# Designing an antibody against CKL_1400

The target, UPF0122 protein CKL_1400 from *Clostridium kluyveri*: MEERIRLSILLDIYGELLTEKQRNVLDLYYNQDLSLAEIAEHTSTSRQAVYDIIKRCHMLLVHYEDKLNLMEEKKNIEENKKGIIDFIDSLYSDKNAEVLDKIKNYIMNNI

The starting antibody Fv: VH: QVQLVQSGAEVKKPGASVKVSCKASGYTFKNYYINWMRQAPGQGLEWMGWIFPYSGYKKYADKFQGRVTFTLDTSISTAYMELSRLRSDDTAVYYCAREDESVGALDYWGQGTLVTVSS VL: DVVMTQSPLSLPVTLGQPASISCRSSQSLLDSDGDTYLHWYLQKPGQSPQLLIYKVSNRASGVPDRFSGSGSGTDFTLKISRVEAEDVGVYYCMQNFETPYTFGQGTKLEIK

Backbone model:
Amino acid sequence: MEERIRLSILLDIYGELLTEKQRNVLDLYYNQDLSLAEIAEHTSTSRQAVYDIIKRCHMLLVHYEDKLNLMEEKKNIEENKKGIIDFIDSLYSDKNAEVLDKIKNYIMNNI
Amino acid sequence: QVQLVQSGAEVKKPGASVKVSCKASGYTFKNYYINWMRQAPGQGLEWMGWIFPYSGYKKYADKFQGRVTFTLDTSISTAYMELSRLRSDDTAVYYCAREDESVGALDYWGQGTLVTVSS
Amino acid sequence: DVVMTQSPLSLPVTLGQPASISCRSSQSLLDSDGDTYLHWYLQKPGQSPQLLIYKVSNRASGVPDRFSGSGSGTDFTLKISRVEAEDVGVYYCMQNFETPYTFGQGTKLEIK
């Protein structure tokens, strides 16, 4: 489950580096939840070819993340952003709510 | 140094099961497919299947479907191959190998594990 | 399944002479990514296979330049310009273009 979600996120980040056929096969697999047999029928190819496309795409996506680290950087930014928002939320009082709302909105919209 | 170290030789009786381990070191284990092959004495190489440690995505060769199981312990960078209902013609050296995307081949192999099935 | 056919199956060679091994696949191994997924392995006596040549013509790390690979589509050749004693063993061609992955029968190289 978690690993399937990670590969779907990698597809979202790096999908434009794949061929159109590769991206279409992975979209059918991850986003439309088609079986390998259904994908083969939909794309007019063999089940073996679909297996091989998915396998190579898995290796490409993982390779791109190993070199570029965009998913991990995005994850770290979101975790840090959440930490900052949680800290701001802990500081709220009736006296500072308007200023803290402005700061939170800036973070959410710009970081 | 990329290295794959397999468990030691085993002697089994027909009908038993064997579980071979393949411990990886020197690289990011989860990022590379692990393939399993075997080689009967004096014979060529036969592919048994693969597993992708990142997700558990796996494929078994049709010949072994129903008898082979690939498993992982990613905490110790180890892949396992279990073959059940052993027959005398399963006597072979079993290999694990890493598959690399940039090379596109099985670039590093384990030392092999002899499994002997005898009555 | 892709059938890989090697010739010869036995190759006695005089030390220092060239050697050539042929491999034919039952279908093209050229992928849409522009690469051809044909590889060569050497299994020395008592050892596991080791990668020699990947994707037709690329030497693996540490492989001497007397080894070269060529070919396209379905016909491939491994050449050794000058055979040395350490080259003894069984040579396999292999495809990982599609599952099941398949190997040639092997070519046993011996010094005569």

The site is largely helical, with charged D52, K55 and R56 lying near a nonpolar patch of L7, M59, L60 and V62. Target residues have no prefix, while H: and L: mark the binder's heavy and light chains, each numbered sequentially. Every structure and binding effect here comes from computation, not experiment. Each candidate is built on the best design so far, the incumbent, and compared with it.

## The CDR1 loops and CDR-H3

How does N to L at position H:31 change affinity for the target? It probably lowers it, so the starting design stays. H:N31 rests against V62 from CDR-H1. The leucine variant cannot be placed reliably, so its contacts offer no explanation.

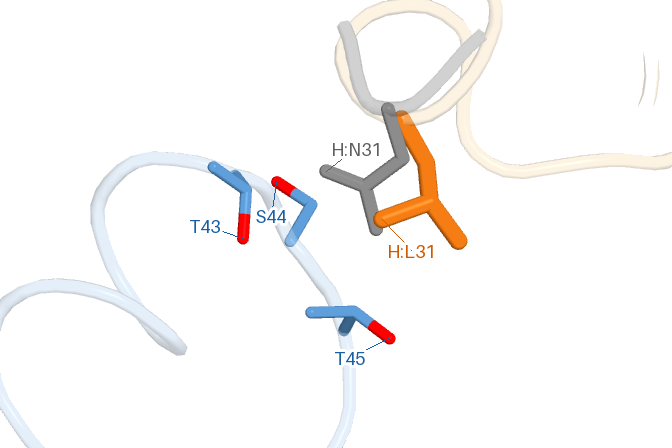
N to L at position H:31 near T43, S44 and T45, with the old binder laid onto the new pose, the old side chain gray, the new orange and target residues blue. In every panel, a dashed line is a polar contact in that particular model; the text counts only contacts that most of the models share.

How would binding shift with E to Y at position H:101 plus S to D at position L:32? It would probably strengthen, and both mutations carry forward. In CDR-H3, tyrosine keeps glutamate's packing against M59 and L60 and adds H63. In CDR-L1, aspartate forms a salt bridge with K21, where serine has no stable contact. Removing charge from a nonpolar patch and pairing a lysine are both plausible gains, but neither can be credited alone.

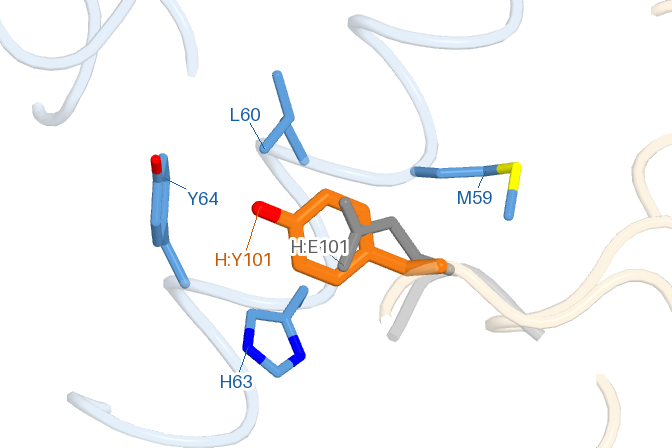
E to Y at position H:101, with M59, L60, H63 and Y64.

Does the candidate with Y to A at position H:32 bind less or more avidly than the incumbent? Slightly more avidly, by prediction, and it takes over. Neither residue makes a lasting target contact from this CDR-H1 position, so the effect is presumably indirect. Elsewhere, L:D32 gains packing against K21 and H:Y101 loses L60.

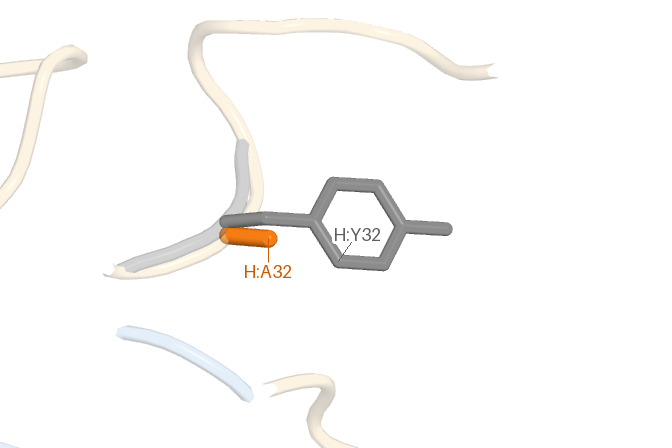
Y to A at position H:32, with no target residue close enough to draw.

## CDR-L3 and the heavy-chain aromatics

Is F to L at position L:97 an upgrade for binding? No, it is a predicted sideways move, and phenylalanine stays. The ring only grazes D52 and R56, while leucine hydrogen-bonds to R56 through backbone. Such a bond needs no particular side chain, which may explain the tolerance.

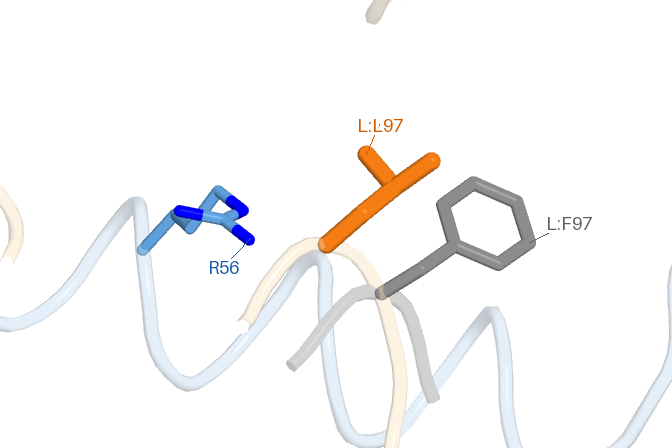
F to L at position L:97, with R56.

Should we expect Y to W at position H:57 to boost binding? No, expect no change, so the incumbent stands. This CDR-H2 tyrosine lies against Y51, I54 and H58, and tryptophan adds K55. Losses elsewhere, including the hydrogen bond from H:Y101 to H63, may offset the broader packing.

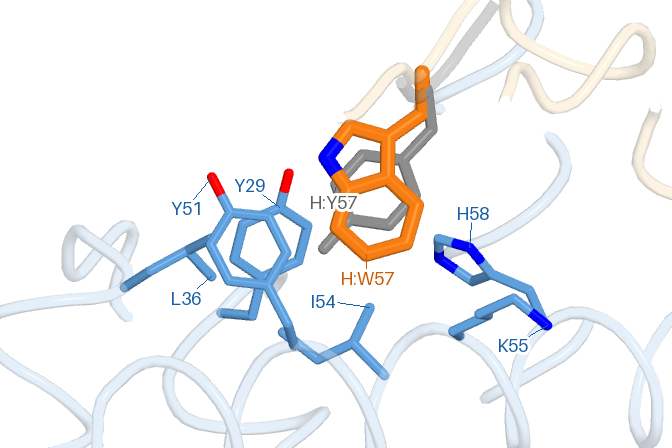
Y to W at position H:57, with Y51, I54, K55 and H58.

How does Y to A at position H:33 change affinity? It probably leaves it unchanged, and tyrosine is retained. The CDR-H1 ring packs against K55 and M59 and hydrogen-bonds to H58, whereas alanine merely brushes K55 and M59. Neighbors may compensate: H:F52 reaches M59, and H:Y54 bonds to R6.

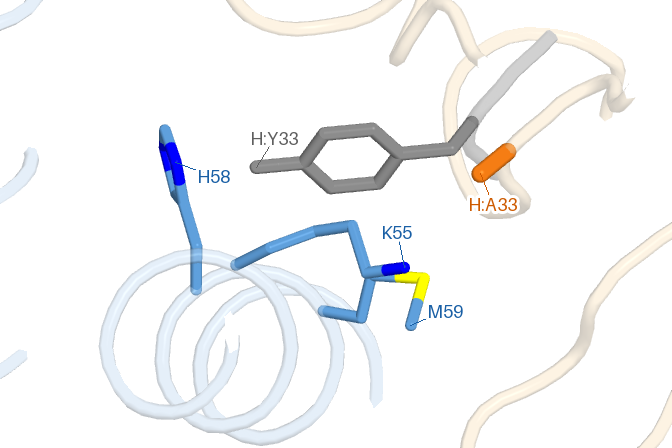
Y to A at position H:33, with K55, H58 and M59.

How would binding shift if the binder took on F to W at position H:52? It would likely weaken, so the mutation is dropped. Tryptophan keeps phenylalanine's contacts with H58 and V62 and adds L7. However, H:Y33 loses its bond to H58, H:Y57 loses I54 and H:Y101 loses M59, suggesting that the larger CDR-H2 ring unsettles its surroundings.

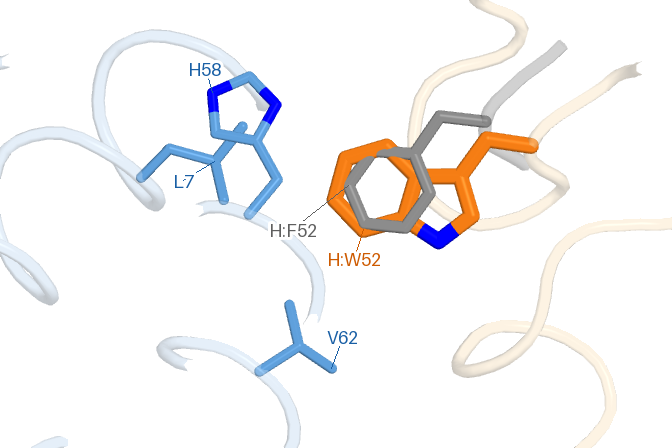
F to W at position H:52, with L7, H58 and V62.

Does T to S at position L:99 make the antibody bind less or more avidly? More avidly, the model predicts, and this becomes the incumbent. Serine preserves threonine's backbone hydrogen bond to D52 and adds a side-chain bond to it. Without the methyl group, the hydroxyl may orient more freely. A new hydrogen bond from H:N31 to D66 could also contribute.

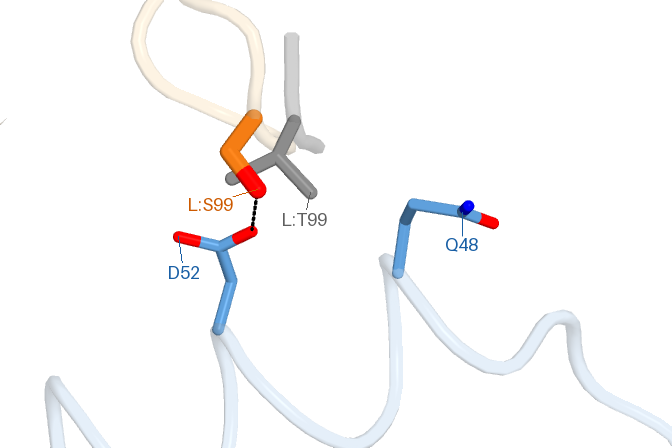
T to S at position L:99, with Q48 and D52.

Is Y to W at position H:57, combined with F to L at position L:97, an upgrade? No, predicted binding holds level, and neither is kept. H:Y57 now touches L7 and H58 and bonds to the R4 backbone. Tryptophan instead bonds to Y51 and lies along Y51, I54, K55 and H58, perhaps an even trade here. Either residue at L:97 makes the backbone bond to R56.

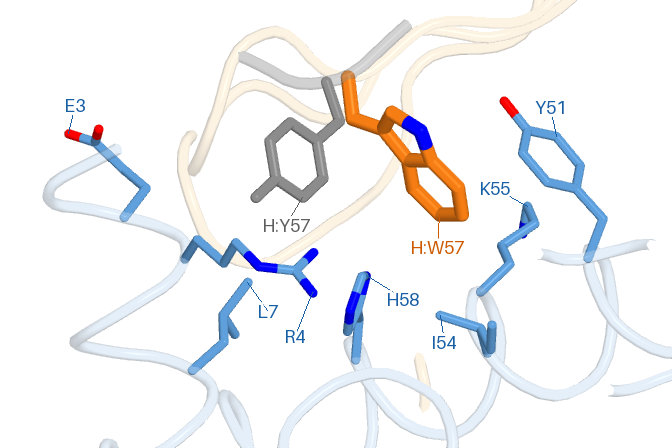
Y to W at position H:57, with R4, L7, Y51, I54, K55 and H58.

## CDR-H3 and the M59 patch

Should we expect Y to Q at position H:101 to boost binding? No, expect about the same, and tyrosine stays. Glutamine gives up the hydrogen bond to H63 but still covers M59 and H63 and also reaches L60. An aromatic ring therefore seems optional here.

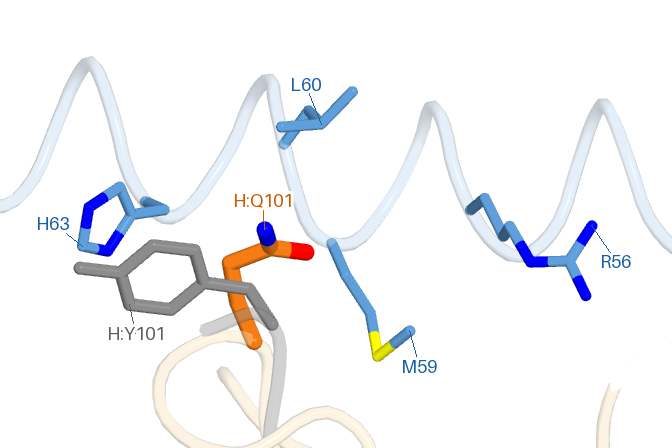
Y to Q at position H:101, with R56, M59, L60 and H63.

What does D to T at position H:100 do to affinity? Probably nothing, so the incumbent remains. Both residues only skim M59, and this marginal contact appears indifferent to the loss of charge.

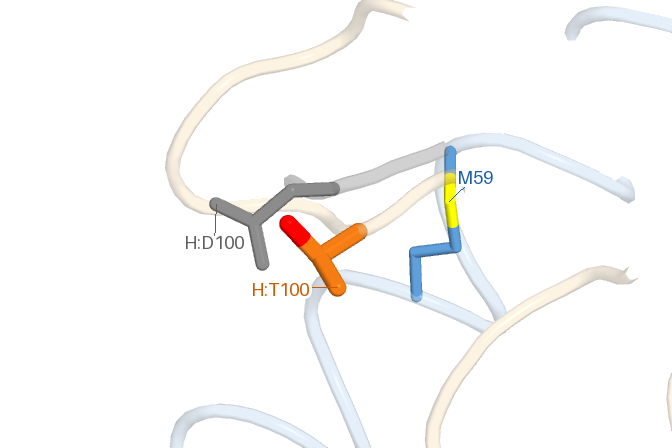
D to T at position H:100, with M59.

How would binding shift with L to F at position H:106? It would probably strengthen, and phenylalanine carries forward. Neither residue touches the target consistently, although H:Y54 gains packing against L10. The larger side chain might brace CDR-H3, but the contacts do not establish a cause.

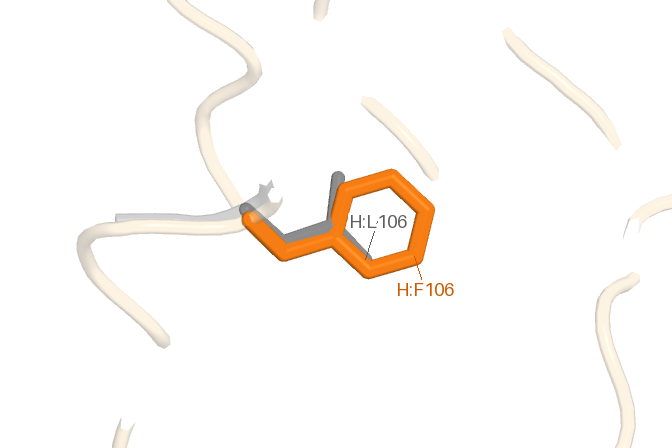
L to F at position H:106, with no target residue near enough to show.

Does the candidate with Y to L at position H:101 bind less or more avidly? About equally, by prediction, so it is set aside. Like glutamine, leucine packs against M59, L60 and H63 without tyrosine's hydrogen bond. Their similar outcomes suggest that an uncharged side chain covering this patch is enough.

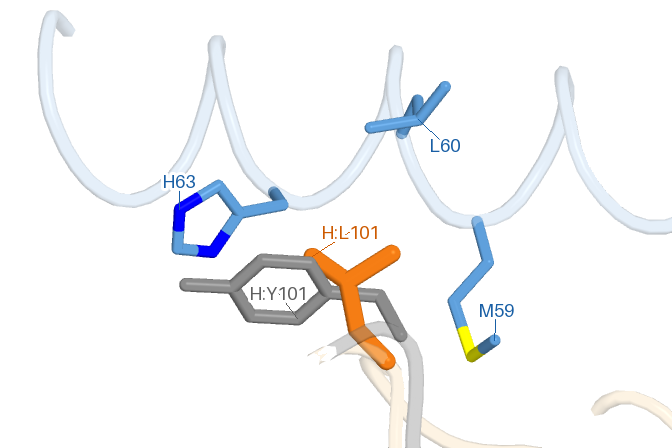
Y to L at position H:101, with M59, L60 and H63.

## CDR-H2 and the K21 edge

Is Y to W at position H:57 an upgrade over the present incumbent? No, it is a predicted downgrade and is discarded. Tyrosine packs against E3, L7 and H58 and bonds to the R4 backbone. Tryptophan keeps H58 but turns to Y51, I54 and K55, hydrogen-bonding to Y51, while H:Y54 loses L10. Since earlier candidates tolerate this mutation, its cost seems to depend on the surrounding sequence.

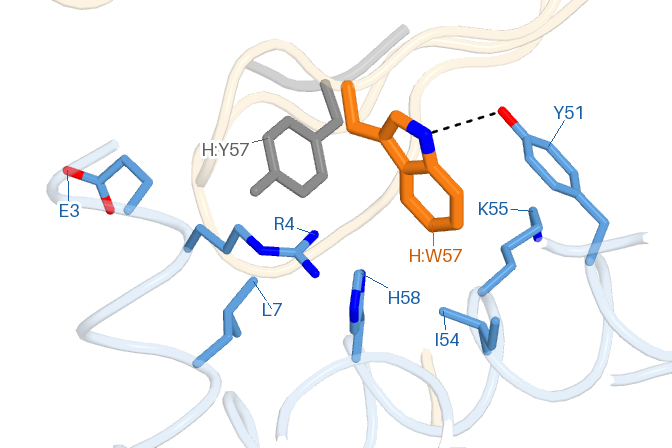
Y to W at position H:57, with E3, R4, L7, Y51, I54, K55 and H58.

Should we expect a boost from Y to W at position H:57 together with D to S at position L:32? No, expect no change, and neither is adopted. Tryptophan again trades E3, R4 and L7 for the Y51 region, while serine touches K21 without aspartate's salt bridge. The contacts do not explain why this pair fares better than tryptophan alone, but the result casts doubt on the salt bridge's importance.

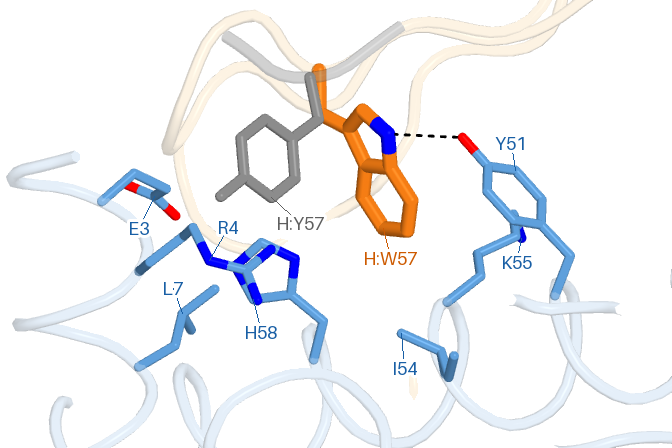
Y to W at position H:57, beside E3, R4, L7, Y51, I54, K55 and H58.

How does W to D at position H:50 change affinity? It probably leaves it unchanged, and tryptophan stays. The ring leans on Y51 and K55. Aspartate still touches Y51, hydrogen-bonds to it and forms a salt bridge with K55, so polar interactions apparently substitute for aromatic bulk.

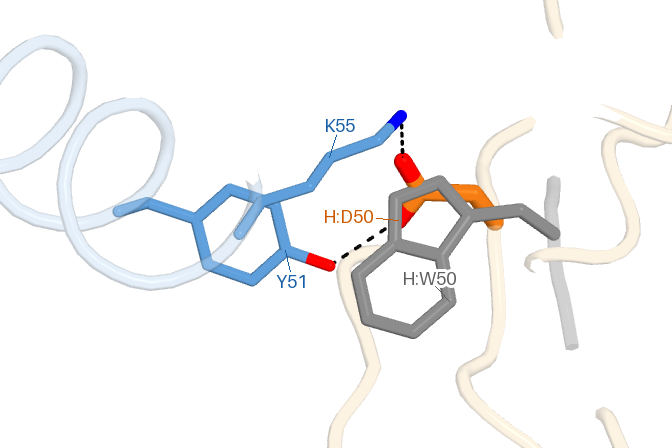
W to D at position H:50, with Y51 and K55.

## The whole interface

The best design overall: VH: QVQLVQSGAEVKKPGASVKVSCKASGYTFKNAYINWMRQAPGQGLEWMGWIFPYSGYKKYADKFQGRVTFTLDTSISTAYMELSRLRSDDTAVYYCAREDYSVGAFDYWGQGTLVTVSS VL: DVVMTQSPLSLPVTLGQPASISCRSSQSLLDDDGDTYLHWYLQKPGQSPQLLIYKVSNRASGVPDRFSGSGSGTDFTLKISRVEAEDVGVYYCMQNFESPYTFGQGTKLEIK

It carries H:A32, H:Y101, H:F106, L:D32 and L:S99. Its predicted binding is far better than the starting design's, with moderate confidence in the modelled interface.

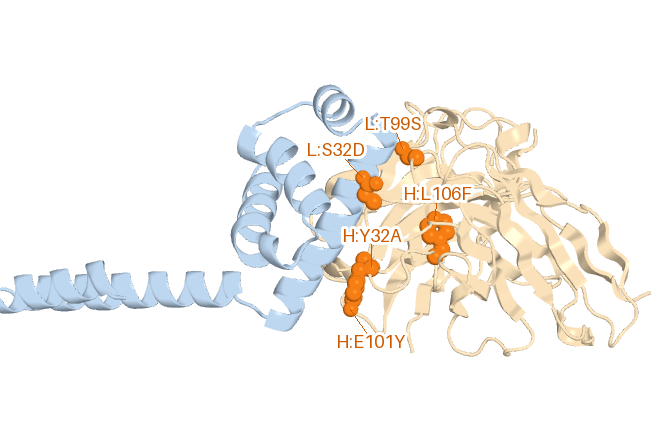
The final complex, with the target pale blue, the binder pale orange and side chains that differ from the start as orange spheres.

The predictions favor aromatic packing around L7, H58 and V62, supplied by H:F52, H:Y54 and H:Y57, and an uncharged residue at H:101 over M59 and H63, whether tyrosine, glutamine or leucine. The favored design also gives the target's charges polar partners: H:E99 for K55, L:D31 and L:Y37 for R56, and L:S99 and L:Y101 for D52. Of those partners, only L:99 is varied, and serine is preferred to threonine. L:D32 pairs with K21, though its own value is uncertain.

Away from direct contact, the predictions favor phenylalanine at H:106 and, slightly, alanine at H:32. They tolerate alanine at H:33 and aspartate at H:50, despite the packing those rings supply. They argue against leucine in place of H:N31, tryptophan at H:52, and tryptophan at H:57, which is neutral at best.